# A minibinder for a TNase-like domain-containing protein

Our target was a TNase-like domain-containing protein from Rhodobacterales.

Target sequence: MSDSTCNVIDGDTIVIGKQHIRFAGIDASELNKPYGKQAKWALVELCKGQNVTAYLTGETSYDRVVAKCFLDDGRDLAAEMVKKELALDIPHFPNADYKHLETPNARRKLRWRPNKKD

Starting minibinder: MSEEVRRAVERLFRRYFPDDDYEPKLSAYRRRDDGRTFHAIIAPSGPDEAAMRSFVRDAAALIRRLAQ

Predicted starting complex, target first:
């Protein structure tokens, strides 16, 4: 964590200061589910050595705010997670559409969730 | 986190958005042993996204200037 400005909770959630931030438009596996830990550590590596800006969308989810998060080099963290096959697009999410970055492999491997739809 | 840097960023936000109720935060600021710094900014995404992006850009430059 010494090279990061944020703490990573899981593949779609970070903490900046005391504020928990949920990435808009994607869904990564929970830590206790398949690929959850891989998603977390991939996000840790993305944030390593980078400045992070979170643009809040105005929505909340429990005690989290929803945001689009960018690295200094312009990379969208949510987009990177989808490209790495560690998160899926949430259909019909306002102003956050990552469907075109998905691969069929990601859909296949991340759909192993009992009683859940993508 | 340097309180001086936080106050400077807050003053910059008020110049851009004097009537806004939200207070943006420089939520993390770290100085490494080699003199490099890292920061994280939480910014509202409102109807004036261009002004907010300009604020974020100016804040990053301000932080670099004030870093020790």
């Amino acid at each position: 964590m010494s090279d990061s400005t944020c703490n990573v909770i899981d593949g779609d959630t970070i903490v900046i200061g005391k504020q928990h931030i949920r990435f808009a438009g994607i869904d990564a596996s929970e830590l206790n589910k398949p690929y959850g830990k891989q998603a977390k550590w991939a996000l840790v590596e993305l944030c390593k050595g980078q400045n992070v800006t979170a643009y809040l969308t105005g929505e909340t989810s429990y005690d989290r705010v929803v945001a689009k998060c960018f690295l200094d080099d312009g990379r969208d963290l949510a987009a990177e997670m989808v490209k790495k096959e560690l998160a899926l697009d949430i259909p019909h999410f306002p102003n956050a559409d990552y469907k075109h970055l998905e691969t069929p492999n990601a859909r296949r491997k991340l759909r192993w969730r009992p009683n859940k739809k993508d | 986190m340097s309180e001086e840097v936080r106050r400077a960023v807050e003053r910059l936000f008020r110049r851009y958005f004097p009537d806004d109720d939200y207070e943006p935060k420089l939520s993390a600021y770290r100085r490494r042993d080699d003199g490099r710094t890292f920061h994280a900014i939480i910014a509202p995404s409102g109807p004036d996204e261009a002004a907010m992006r300009s604020f974020v850009r100016d804040a990053a430059a301000l932080i670099r200037r004030l870093a020790q």

All the structures and binding outcomes that follow were computed, and none was measured.

## Trial 1: D33F

We began with D33F, and predicted binding was improved. The starting design had no reliable placement on the target. With a phenylalanine replacing this loop aspartate, the binder settled into one, its new ring resting against the target's Val44 and Lys48. A nonpolar ring plausibly suited valine and the hydrocarbon stem of lysine better than a carboxylate did. This variant became the parent sequence.

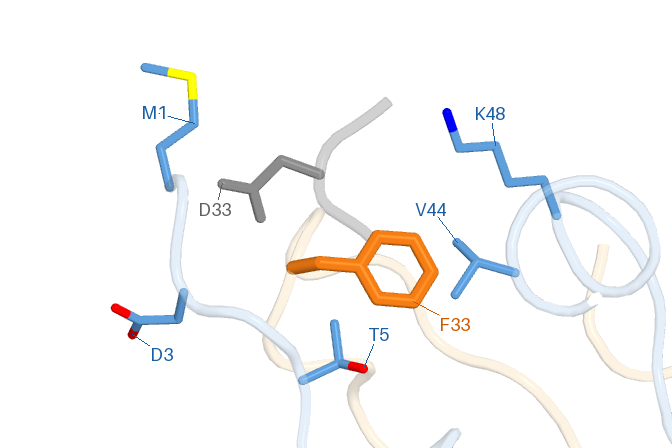
D33F near the target's Val44 and Lys48, with the old binder laid onto the new pose, the old side chain gray, the new one orange and target residues blue. Each close-up shows one of several predicted models, with close polar atoms joined by dashes; only those that persist from model to model count as bonds in the text.

## Trial 2: I41L/S45D

With I41L/S45D, the modelled interaction got much weaker. In the parent, Ile41 on the binder's second strand made backbone hydrogen bonds with the target's Val52 and Ala54 and leaned on Thr53. The loop residue Ser45 extended that pairing to Leu56 and touched Tyr55. The variant could not be placed with confidence. Leucine favors strands less than isoleucine does, and aspartate added a charge, so either could have been responsible.

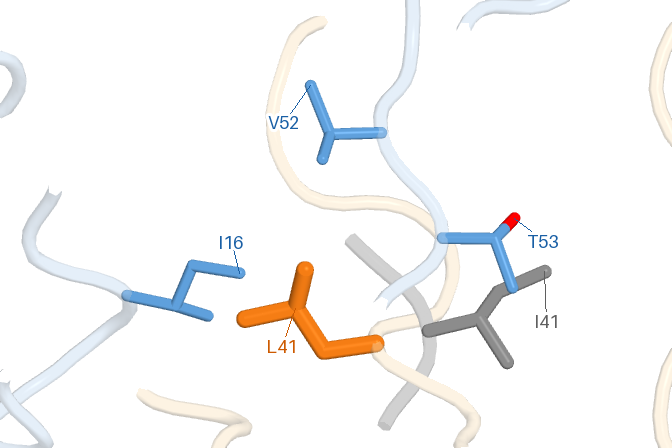
I41L laid onto the parent's pose, with the target's Ile16, Val52 and Thr53.

## Trial 3: A40V

A40V reduced predicted binding. Ala40, on the same binder strand, had sat against the target's Ile16, and with valine there no dependable pose remained. Two extra methyl groups may have been more than this spot could hold.

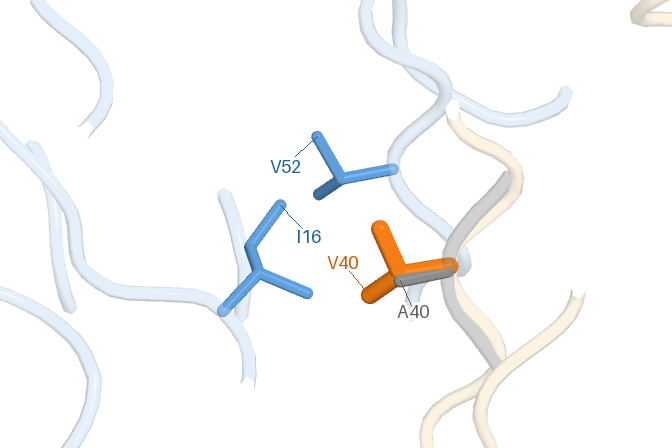
A40V beside the target's Ile16 and Val52.

## Trial 4: A43P/M52R

The predicted effect of A43P/M52R was strongly negative. The binder's Ala43 had paired through its backbone with the target's Ala54 and Leu56, while Met52, on the binder's second helix, lay against Tyr55 and shared a backbone hydrogen bond with it. The complex now became uncertain. Proline has no backbone NH to donate, which made it a natural suspect, but the two changes arrived together.

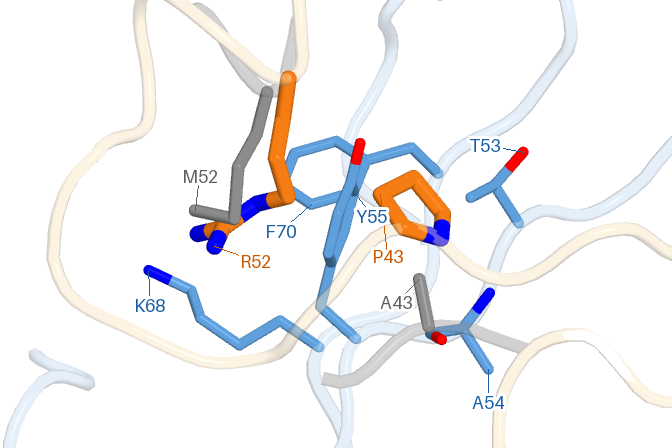
A43P/M52R laid onto the parent's pose, near the target's Ala54, Tyr55 and Lys68.

## Trial 5: R30T/V56N

For R30T/V56N, the modelled interaction got weaker. Arg30, on the binder's first strand, had no lasting contact with the target, whereas Val56 on its second helix nestled against the target's Thr53, Phe70 and Asp72. No convincing pose survived. A polar amide may have fitted that partly nonpolar patch poorly, though we cannot exclude a contribution from R30T.

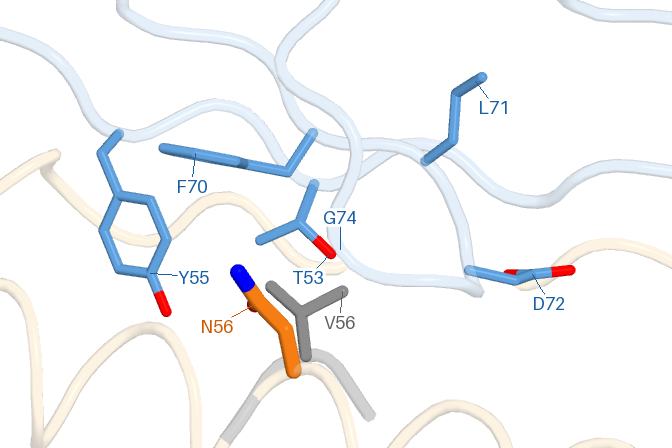
V56N laid onto the parent's pose, near the target's Thr53, Phe70 and Asp72.

## Trial 6: P44W/E49R

P44W/E49R sharply reduced predicted binding. The binder's loop residue Pro44 had only grazed the target's Tyr55 and Leu56. Its helical Glu49 formed a salt bridge with the target's Lys68, while also lying near the like-charged Asp76. Reversing that charge might have traded the salt bridge for repulsion, and tryptophan might have crowded the loop, but without a reliable pose neither idea could be checked.

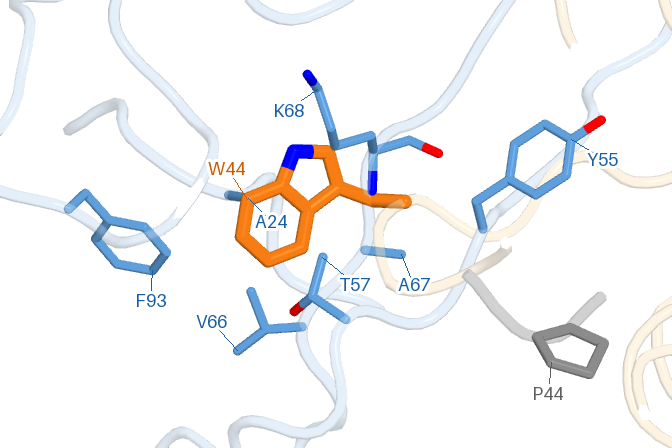
P44W laid onto the parent's pose, near the target's Tyr55, Thr57 and Lys68.

## Trial 7: M52R

Next came M52R alone, and its predicted effect was negative. The binder's methionine had covered the target's Tyr55, and with arginine the placement became doubtful. In this parent, a flexible nonpolar side chain apparently served that ring better than a charged one.

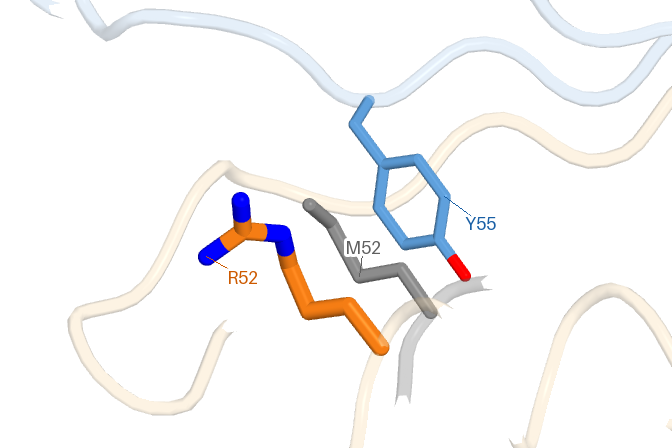
M52R beside the target's Tyr55.

## Trial 8: A43W/E49L

Predicted binding was greatly reduced by A43W/E49L. The binder's Ala43 had fitted against the target's Tyr55 within the paired strands, where tryptophan may have been too bulky. Leucine at binder position 49 also could not keep the salt bridge to the target's Lys68. The variant had no trustworthy pose, and the blame could not be divided.

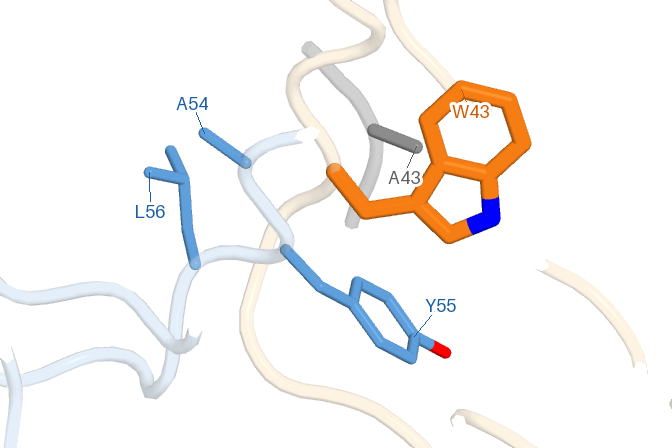
A43W with the target's Ala54, Tyr55 and Leu56.

## Trial 9: H39Y/M52R

With H39Y/M52R, the modelled interaction got much stronger. Tyr39, on the binder's second strand, kept the histidine's backbone bonds to the target's Asn51 and Val52 and its packing on Asn51. It also added a hydrogen bond to Asp72, a good partner for a tyrosine hydroxyl. The binder's Arg52 still lay against the target's Tyr55, but now bonded to the backbone of Leu56 instead.

The whole pose shifted. The binder's Tyr22 and Lys25 reached the target's Gln19, with Tyr22 hydrogen-bonding to it and also touching Leu56. Meanwhile, the binder's Tyr29 left the target's Ile16 and Gly17, and Phe33 left Val44.

Remember that M52R alone had reduced predicted binding. Adding H39Y therefore made the difference, although we cannot say whether tyrosine needed the arginine. Both changes joined D33F in the new parent sequence.

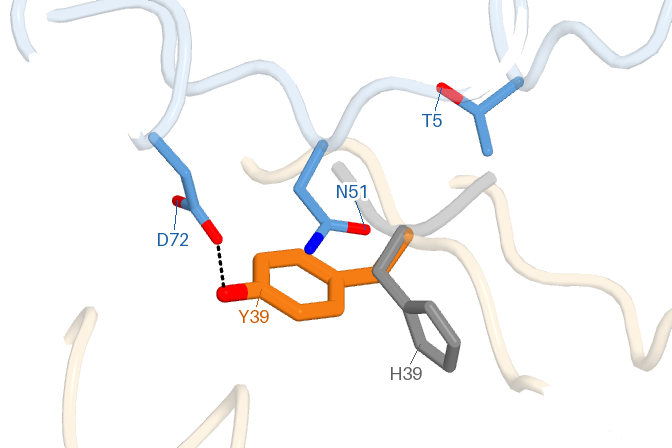
H39Y with the target's Thr5, Asn51 and Asp72.

## Trial 10: F38M/A43P

F38M/A43P had a strongly negative predicted effect. The binder's Phe38 had covered the target's Gly49 and Gln50 at one end of the paired strands, and Ala43 had bonded to Ala54 and Leu56 at the other. Confidence in the pose was lost, perhaps through removal of the flat ring, disruption of the pairing by proline, or both.

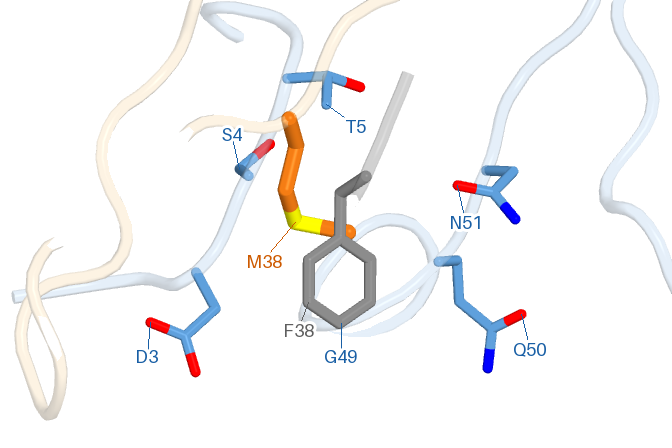
F38M laid onto the parent's pose, near the target's Gly49, Gln50 and Asn51.

## Trial 11: R31G

R31G made the modelled interaction far weaker. Arg31, on the binder's first strand, had merely brushed the target's Asp3, yet the variant had no secure placement. So slight a contact does not explain this. Glycine's flexibility may have loosened the binder's own sheet.

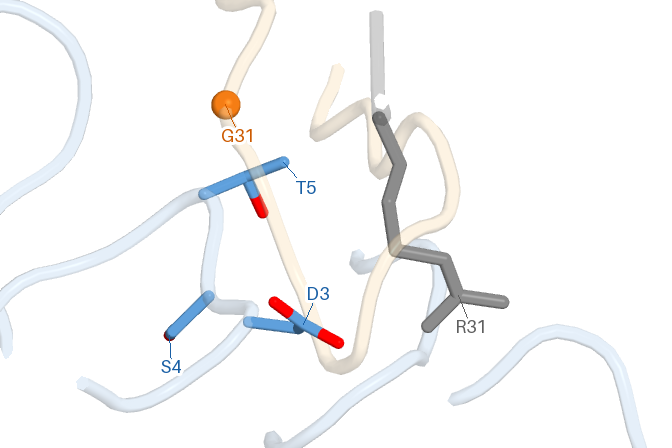
R31G laid onto the parent's pose, near the target's Asp3, Ser4 and Thr5.

## Trial 12: A40V/A43P

Under A40V/A43P, predicted binding was heavily reduced. The binder's Ala40 was by now tucked among the target's Thr5, Ile16 and Val52, and Ala43 still paired with Ala54 and Leu56. No reliable complex emerged, consistent with crowding at one site and a missing backbone donor at the other, though proline was never tried alone.

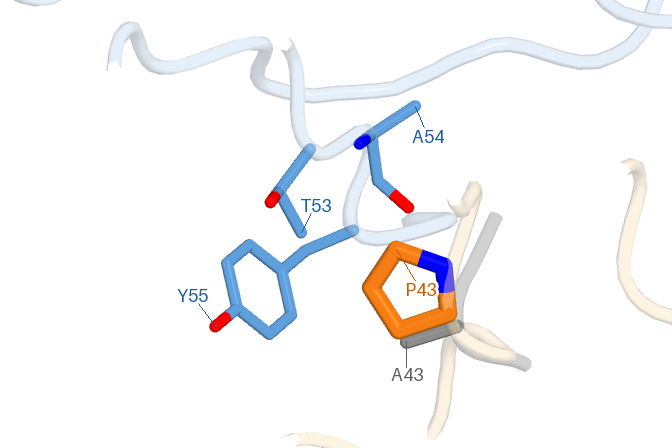
A43P laid onto the parent's pose, with the target's Thr53, Ala54 and Tyr55.

## Trial 13: Y29Q/A60G

The modelled interaction got much weaker with Y29Q/A60G. Tyr29, on the binder's first strand, had lain across the target's Asp3, Ser4 and Thr5, hydrogen-bonding to the backbone of the first two. Glutamine kept only the Thr5 contact. The binder also lost the bond from Tyr22 to Gln19, the bond from Tyr39 to Asp72, and the packing of Ser27 on Thr5. Losing the ring probably mattered, but glycine at position 60, though clear of the target, could have destabilized the second helix.

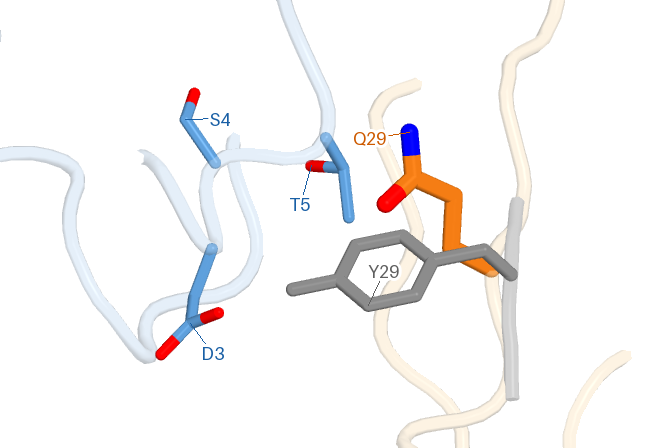
Y29Q with the target's Asp3, Ser4 and Thr5.

## Trial 14: I41L

On its own, I41L reduced predicted binding by a wide margin. The binder's leucine retained the backbone bonds to the target's Val52 and Ala54 and even gained packing on Thr53, while the binder's Tyr22 lost its bond to Gln19. The local contacts offer no explanation, but isoleucine's branching near the backbone may have held the strand in better shape.

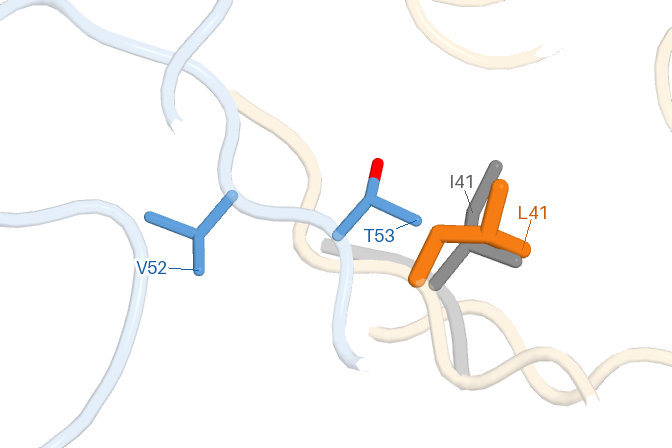
I41L beside the target's Val52 and Thr53.

## Trial 15: F55M

For F55M, the predicted effect was negative. Neither side chain, on the binder's second helix, consistently touched the target. Even so, the binder's Tyr22 and Lys25 lost their target contacts, while Ile41 picked up the target's Thr53. The phenylalanine may have supported the interface indirectly, through the binder's own packing.

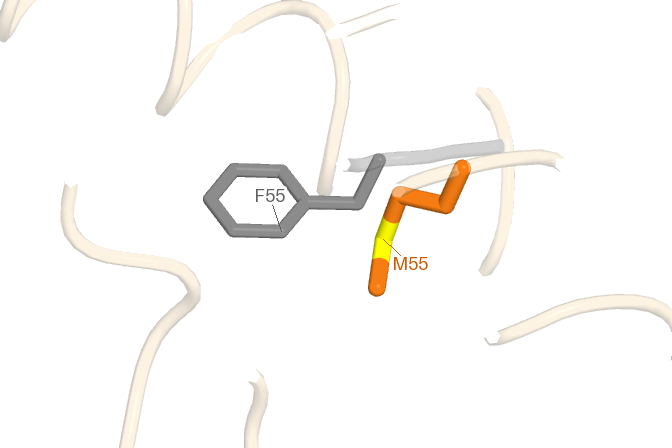
F55M, with no target residue close enough to be drawn.

## Trial 16: Y39I

Y39I left predicted binding greatly reduced. The binder's Tyr39 had rested on the target's Asn51 and bonded to Asp72, and isoleucine gave no dependable pose. Histidine had supported a pose without that bond, so a flat, polar ring may have mattered as well as the hydroxyl.

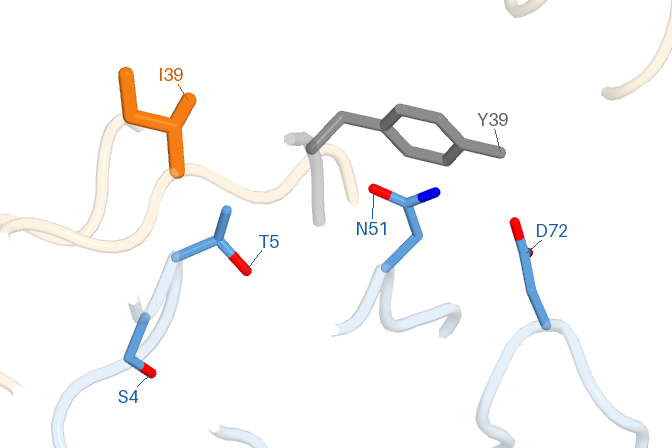
Y39I laid onto the parent's pose, near the target's Asn51 and Asp72.

## What the predictions favor

The best design carried D33F/H39Y/M52R, with a confidently modelled interface and predicted binding greatly improved over the start.

Final sequence: MSEEVRRAVERLFRRYFPDDDYEPKLSAYRRRFDGRTFYAIIAPSGPDEAARRSFVRDAAALIRRLAQ

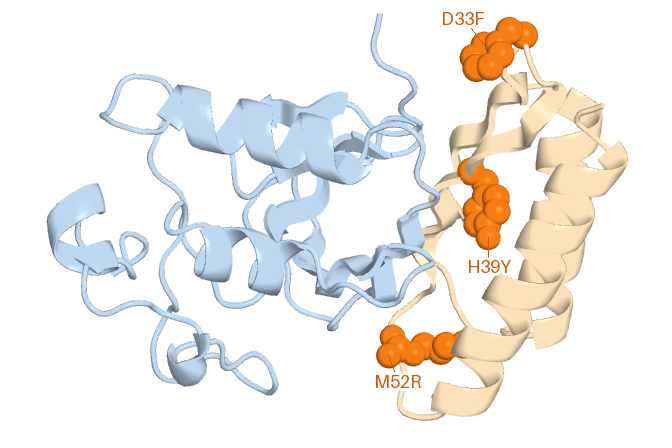
The final complex, with the target pale blue, the binder pale orange and the side chains that differ from the start as orange spheres.

Above all, the predictions favored a binder strand, residues 38 to 43, paired with the target's backbone from Asn51 to Leu56. Along that strand, they favored tyrosine at 39 for the target's Asp72, a small alanine at 40 and isoleucine at 41. The best design also kept Phe38 over the target's Gly49 and Gln50, Ile42 against Ile16, Gln19, Ile21 and Leu56, and Ala43 beside Tyr55.

Around that core, the binder's Ser27 and Tyr29 held the target's N-terminal segment, Tyr22 and Lys25 met Gln19, and Ser45 touched Leu56 and Thr57. From the helix, Val56 and Arg52 covered the target's Tyr55, though arginine was favorable only alongside Tyr39. Phe33 helped early but had no steady contact in the final pose.

The predictions argued against valine at binder position 40, leucine at 41 and isoleucine at 39, and, less directly, against proline or bulk at 43. They also favored keeping Arg31 and Phe55, which made little or no contact with the target but may have held the binder in shape.